The target is PCu(A)C from Advenella, a copper chaperone: a bacterial protein that binds copper and helps deliver it to other proteins. The chain shown may be one domain of it. The binder is a minibinder of 76 residues, built from helices joined by loops.

Target sequence: MKKSIIAVSLGLSAVLMSGAYAQHGHNQGHAINFEVTAEKGTNNVSIDKCWIRLMPSVTPSGGFFEIKNNDSTQIAVIKAIETDAFEETMLHRSYMKDGQSGMEMVPEVIVKAGETLHFAPGGFHVMLEKPVSGLKAGDKIQARFVLGTEDKVPVTCELKPVNARSFDH

Starting binder, the first working design: QDRRYLFFQFIEQAEDFEDFLEFAESRGLGGRFADFFEKVDEADDEEELEEIFEEMMEVIDDDDVELMKEFIRKLQ

The site on the target combines strands and loops. M55, P56, V58, P60, M103, P121 and M127 give it a largely nonpolar surface, while R53, R165, E129, H125 and S57 add charged and polar points. The binder meets it mainly through helix 1 and helix 4. All structures and outcomes here are computed, not measured, so real experiments might show different effects on binding.

Problem: The first mutant carries F8H, in the middle of helix 1, and Q76S, at the last residue of the chain. How does this pair affect the working design?

Solution: The pair is expected to reduce affinity, so the working design stays as it is. F8 lies against the target's P60, S61, G62, M103, H125 and M127. H8 keeps only P60, M103 and M127 from that set, though it gains hydrogen bonds to H125 and to the backbone of P60. S76 still touches M96, as Q76 does. A likely reason is that the smaller, more polar histidine covers this nonpolar patch less well, but the two mutations are not separated.

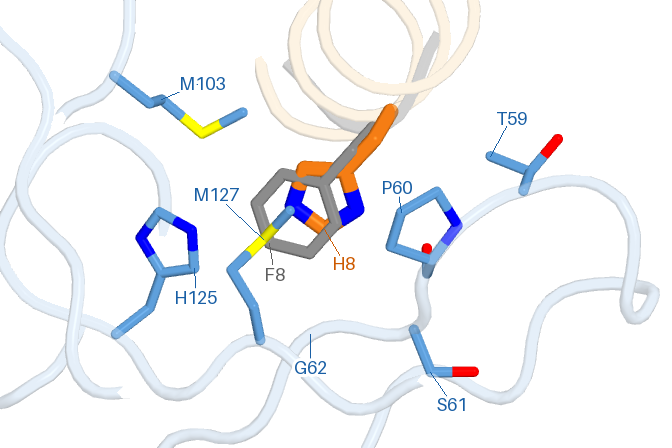
F8H, with the old side chain in gray, the new one in orange and the target's P60, M103, H125 and M127 among the residues in blue. These views use one predicted model apiece and draw its polar contacts as dashes; some don't hold up in repeat predictions, and the text doesn't count them.

Problem: E12D shortens an acidic side chain near the end of helix 1, and E46L replaces an acid with leucine at the start of helix 4. What does the mutant gain or lose?

Solution: Together they are predicted to be advantageous, and both are carried forward. E12 touches P121 and hydrogen-bonds to the backbone of G122. D12 keeps both contacts and adds a salt bridge with the target's R53. E46 sits by K136 and bonds to the backbone of A137, whereas L46 rests on L54. Opposite charges at R53 and a nonpolar pairing at L54 both plausibly help, though their shares are unknown.

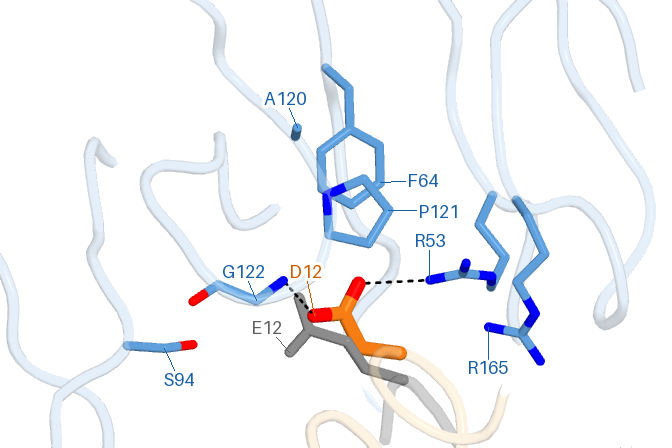
E12D beside the target's R53, P121 and G122.

Problem: F7Y adds a hydroxyl group to an aromatic ring in helix 1. Does the working design benefit?

Solution: No, the mutation is expected to reduce affinity and is dropped. F7 only grazes the target's T59, while Y7 lies against V58. Nearby, R4 gains hydrogen bonds with T59 and the backbone of S57, and F8 gains one with T59 through its own backbone. These look like improvements, so the contacts do not explain the loss.

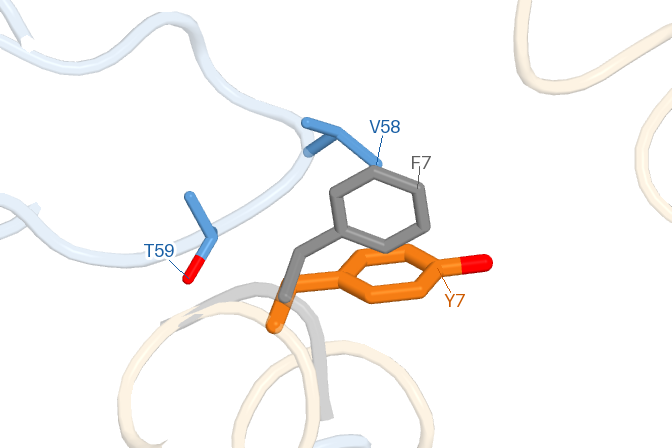
F7Y near the target's V58 and T59.

Problem: The next mutant puts a negative charge at position 7 with F7E and removes one at position 12 with D12S. Both lie in helix 1. What follows?

Solution: This pair is predicted to be severely damaging, and the working design keeps F7 and D12. The model places neither E7 nor S12 with confidence, so their new contacts cannot be read. What is given up is clearer: D12's salt bridge with the target's R53, its contact with P121 and its hydrogen bond to the backbone of G122. Serine has no charge to offer R53, a plausible part of the harm, but F7E may matter as well.

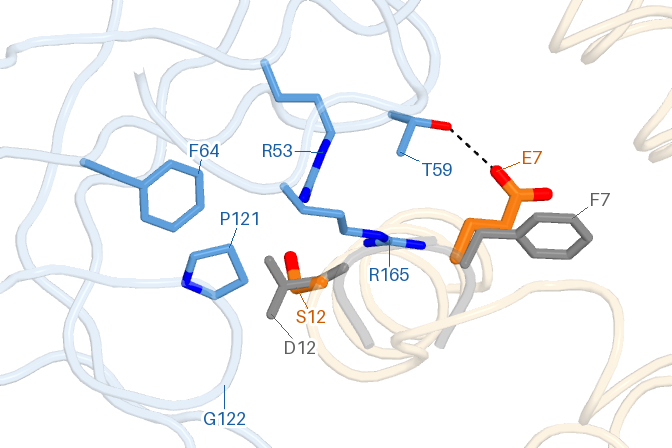
F7E and D12S, with the target's R53, T59, P121 and G122 among the residues drawn.

Problem: K69Q removes a positive charge from helix 5. Does it matter?

Solution: The mutation is predicted to be tolerated, with affinity about unchanged, and it is not adopted. Neither K69 nor Q69 has a steady contact with the target. With nothing touching there, a small effect is unsurprising.

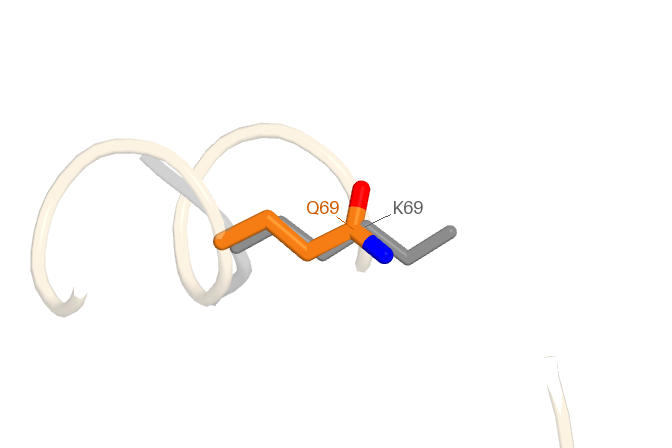
K69Q, with no target residue close enough to be drawn.

Problem: V40I enlarges a nonpolar side chain in helix 3, and Q76M places methionine at the chain's end. What does this mutant achieve?

Solution: It is expected to leave affinity much as it was, and the working design is unchanged. I40 touches the target's V162 just as V40 does. M76 reaches S94 and Y95 as well as the M96 that Q76 already meets. The broader contact brings no clear predicted gain, perhaps because this flank contributes little.

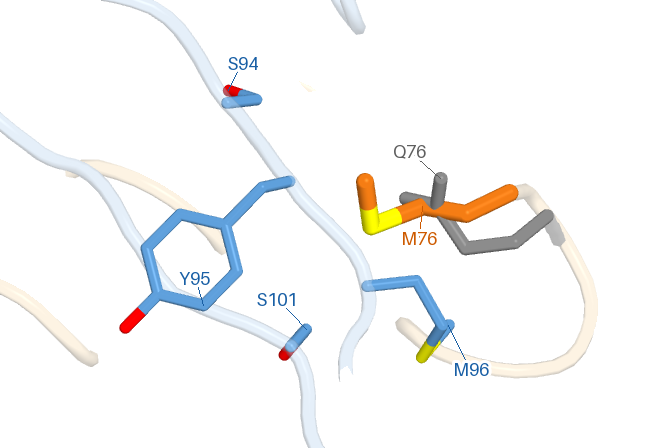
Q76M near the target's S94, Y95 and M96.

Problem: E15K reverses a charge in the loop after helix 1. How does the working design respond?

Solution: The swap is predicted to be tolerated, neither helping nor hurting noticeably, and E15 remains. Both E15 and K15 make only slight contact with the target's R165. Lysine and arginine carry like charges, but so loose a contact probably gives that little weight.

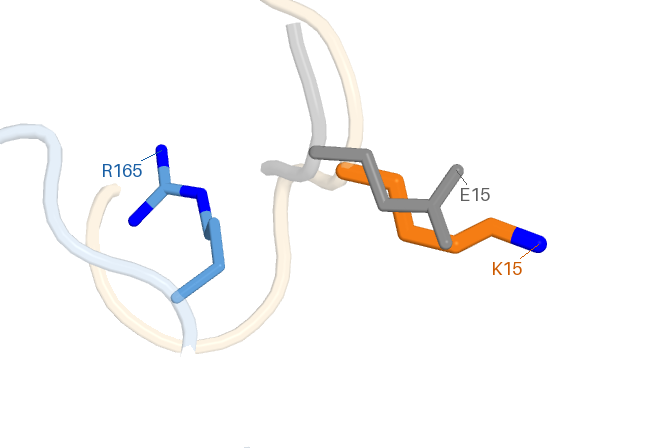
E15K beside the target's R165.

Problem: L49A and E50T both trim side chains in helix 4. What happens when they are made together?

Solution: The mutant is predicted to be strongly damaging, and neither mutation is kept. L49 fills space against the target's P56 and V162, while A49 has only a faint touch on P56. E50 contacts P56, S57 and V58 and hydrogen-bonds to S57 and to the backbone of S57 and V58; T50 retains P56 and the bond to S57's backbone. New hydrogen bonds from Y5, D12 and E15 do not make up for this. Shorter side chains probably leave the nonpolar surface less covered, but the pair does not show which loss weighs more.

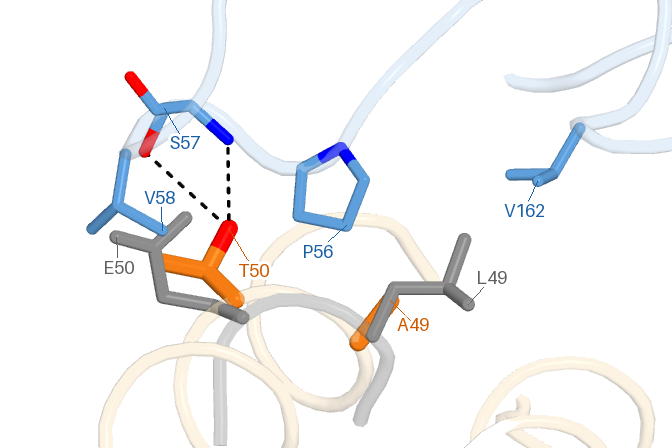
L49A and E50T near the target's P56, S57, V58 and V162.

Problem: L46M and M57I exchange one nonpolar side chain for another at two points in helix 4. Is either shape preferred?

Solution: Neither clearly is: the mutant is predicted to be tolerated, and the working design keeps L46 and M57. M46 stays on the target's L54 and adds P56, and I57 holds V58 as M57 does. Elsewhere Y5 gains a hydrogen bond to E129, while R4 loses P60 and both I11 and V40 lose V162. Similar nonpolar character may account for the small net change.

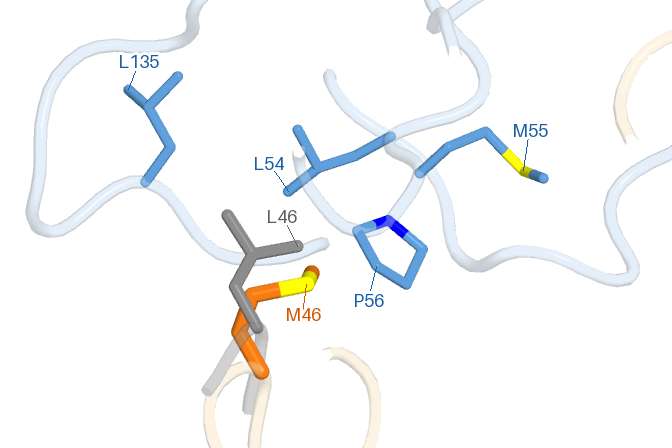
L46M near the target's L54 and P56.

Problem: D12P puts proline near the end of helix 1. Can it stand in for aspartate?

Solution: Not well, since the mutation is expected to reduce affinity, and D12 stays. P12 touches the target's R53 but cannot form D12's salt bridge with it, and the contacts with P121 and G122 disappear. V40 also loses V162, and R73 loses G99. The missing negative charge is a likely cause.

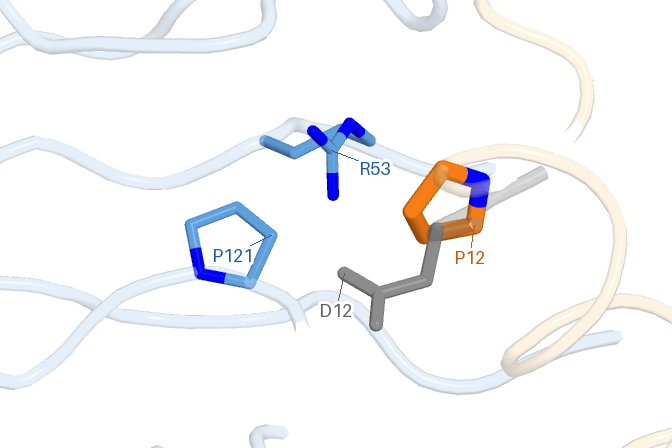
D12P near the target's R53 and P121.

Problem: L46K brings a positive charge to helix 4, and R73F takes one away from helix 5. Where does this leave the mutant?

Solution: It is predicted to be damaging, and neither mutation is carried forward. L46 rests on the target's L54, but K46 only skims L135. F73 keeps R73's contacts with M96 and G99. Farther off, I11 and V40 lose V162, and L49 loses P56. A charged lysine is probably a poor replacement for leucine against a nonpolar neighbor, though R73F cannot be cleared of blame.

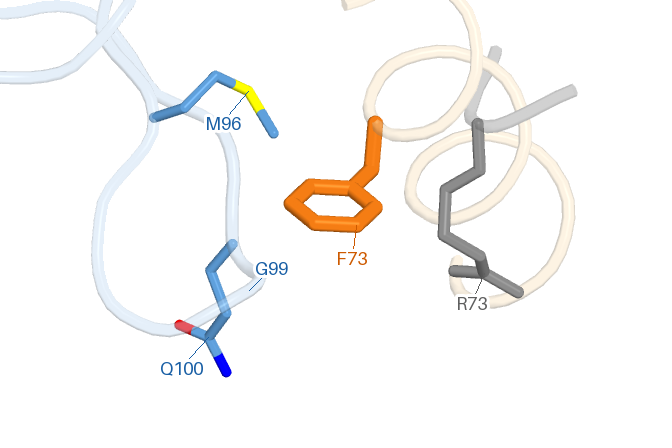
R73F near the target's M96 and G99.

Problem: D12W sets a large aromatic ring where helix 1 carries an acid. What does the size do?

Solution: The mutation is predicted to be severely damaging, and the working design retains D12. W12 has no position the model is sure of, so its own contacts say nothing dependable. Tryptophan cannot supply the charge that D12 offers the target's R53, which probably explains part of the loss, and its bulk may add to it.

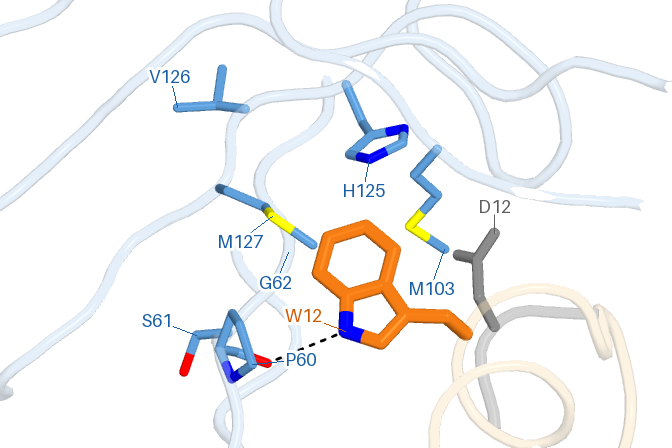
D12W, with the target's P60, M103, H125 and M127 among the residues drawn.

Problem: Y5K replaces an aromatic residue in helix 1 with a charged one, and E50S shortens a side chain in helix 4. What is the combined effect?

Solution: The pair is expected to reduce affinity, and both original residues stay. Y5 lies on the target's P60, M103 and M127, of which K5 keeps only M103. S50 loses E50's hydrogen bonds and merely brushes P56 and V58, while M57 lets go of V58. Lysine suits a nonpolar patch poorly and serine is short, so either mutation could contribute.

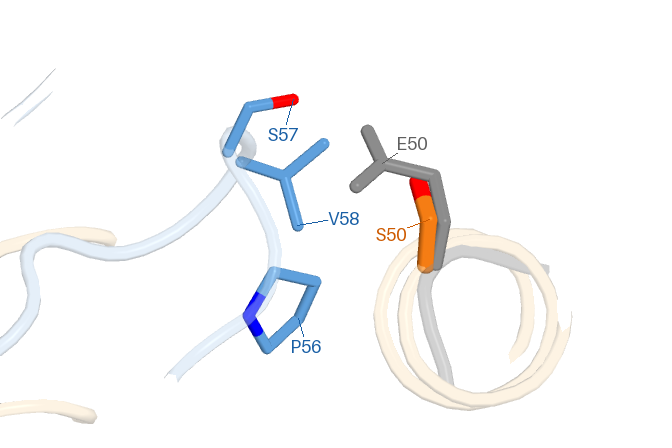
E50S near the target's P56, S57 and V58.

Problem: Q9L makes a helix 1 position nonpolar, and E50Q removes the charge at position 50 while keeping the length. How does this mutant compare?

Solution: It is predicted to be tolerated, about level with the working design, which therefore stands. Q9 has a hydrogen bond to the target's S101; L9 instead lies against S101 and G102. Q50 keeps E50's hydrogen bonds to S57 and to the backbone of S57 and V58, and still touches P56 and V58. F17 also gains R165. Similar size and polarity may explain why position 50 copes.

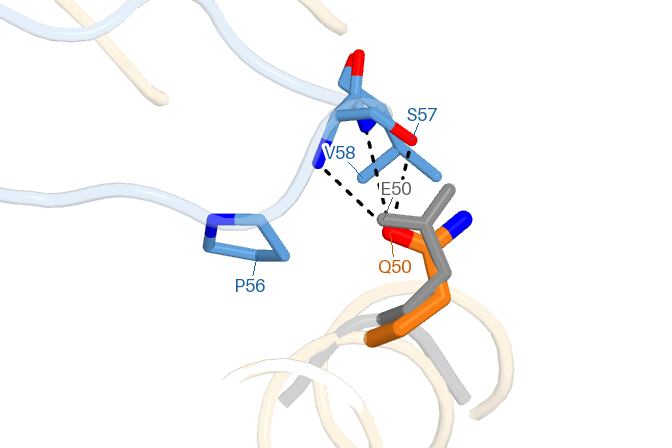
E50Q near the target's P56, S57 and V58.

Problem: E50L makes the same helix 4 position fully nonpolar. Can the mutant do without the polar group?

Solution: Apparently so, as the mutation is predicted to be tolerated, though it brings no gain and is not adopted. L50 loses every hydrogen bond E50 makes to the target's S57 and V58, yet still covers P56 and V58. Nonpolar contact may offset the lost bonds.

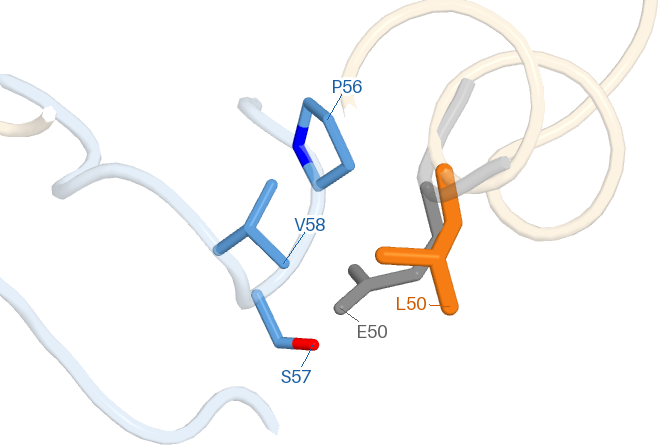
E50L near the target's P56, S57 and V58.

Problem: D2P changes the loop before helix 1, and E15S puts a small, uncharged residue in the loop after it. What does the pair do?

Solution: It is predicted to be advantageous, and both mutations join the working design. Position 2 has no steady contact with the target before or after. S15 lies against R165, where E15 only grazes it. That closer contact may help, but the contacts do not settle how much either mutation contributes.

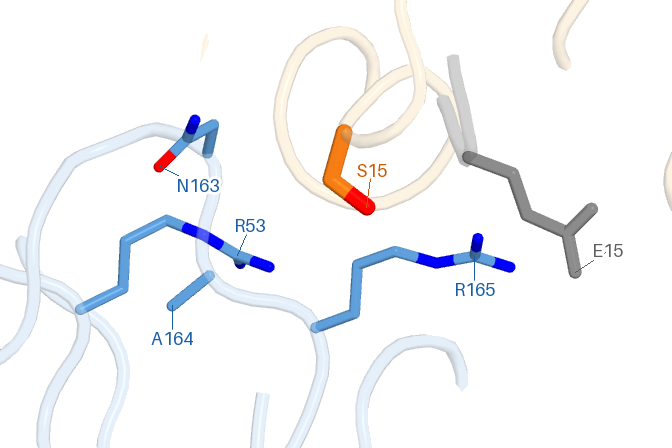
E15S near the target's N163, A164 and R165.

Problem: E50Q now appears alone, on the working design that contains P2 and S15. What does it do here?

Solution: The mutation is expected to enhance affinity and is carried forward. Q50 keeps E50's hydrogen bonds to the target's S57 and its backbone, adds one to the backbone of V58, and still touches P56 and V58. F17 gains N163. An uncharged polar group may suit this spot better than an acid, although the same swap made earlier alongside Q9L gave no clear gain.

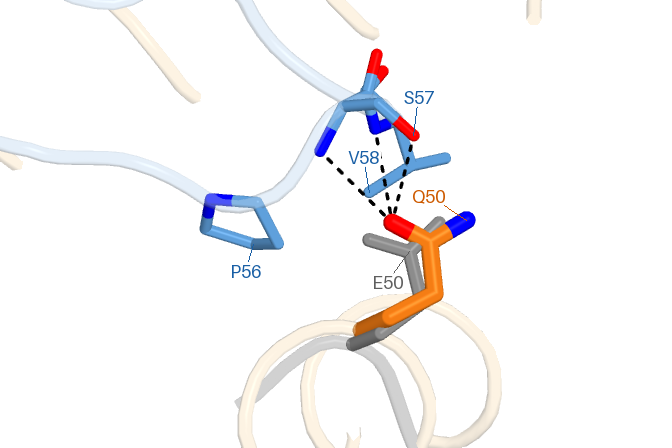
E50Q near the target's P56, S57 and V58.

The best design overall is this last one, which combines D2P, E12D, E15S, E46L and E50Q and is predicted to bind far better than the starting binder.

Final sequence: QPRRYLFFQFIDQASDFEDFLEFAESRGLGGRFADFFEKVDEADDLEELQEIFEEMMEVIDDDDVELMKEFIRKLQ

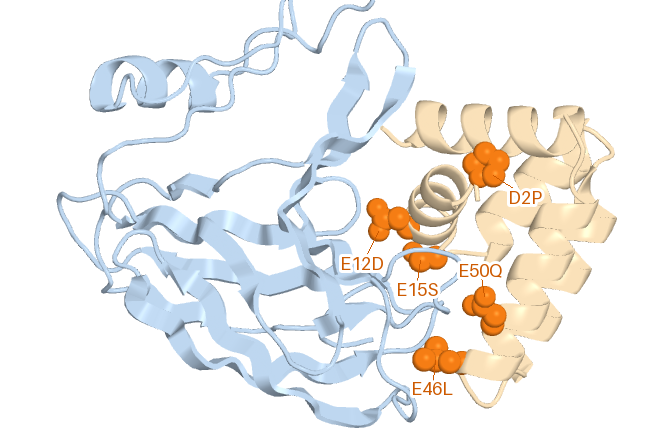
The whole final complex, with the target in pale blue, the binder in pale orange and the side chains that differ from the start as orange spheres.

What does this target want from a binder? The predictions favor an acid at binder position 12, best as aspartate, facing the target's R53; serine, proline and tryptophan all fare worse there, serine only in a pair. They favor aromatic residues at 5 and 8 over the nonpolar patch around P60, M103 and M127, although lysine and histidine were tried there only in pairs. Position 7 does best as phenylalanine, for reasons the contacts leave open.

On helix 4, position 46 suits leucine or methionine near L54, with lysine doubtful. Position 49 seems to need a nonpolar side chain larger than alanine. Position 50 favors glutamine, accepts glutamate or leucine, and looks poor when shortened to serine or threonine, again judged from pairs. Serine at 15 comes with a gain shared with D2P, while position 69 looks free to vary. The main things to avoid are losing the charge at 12, putting charge against nonpolar patches and trimming the side chains that cover P56.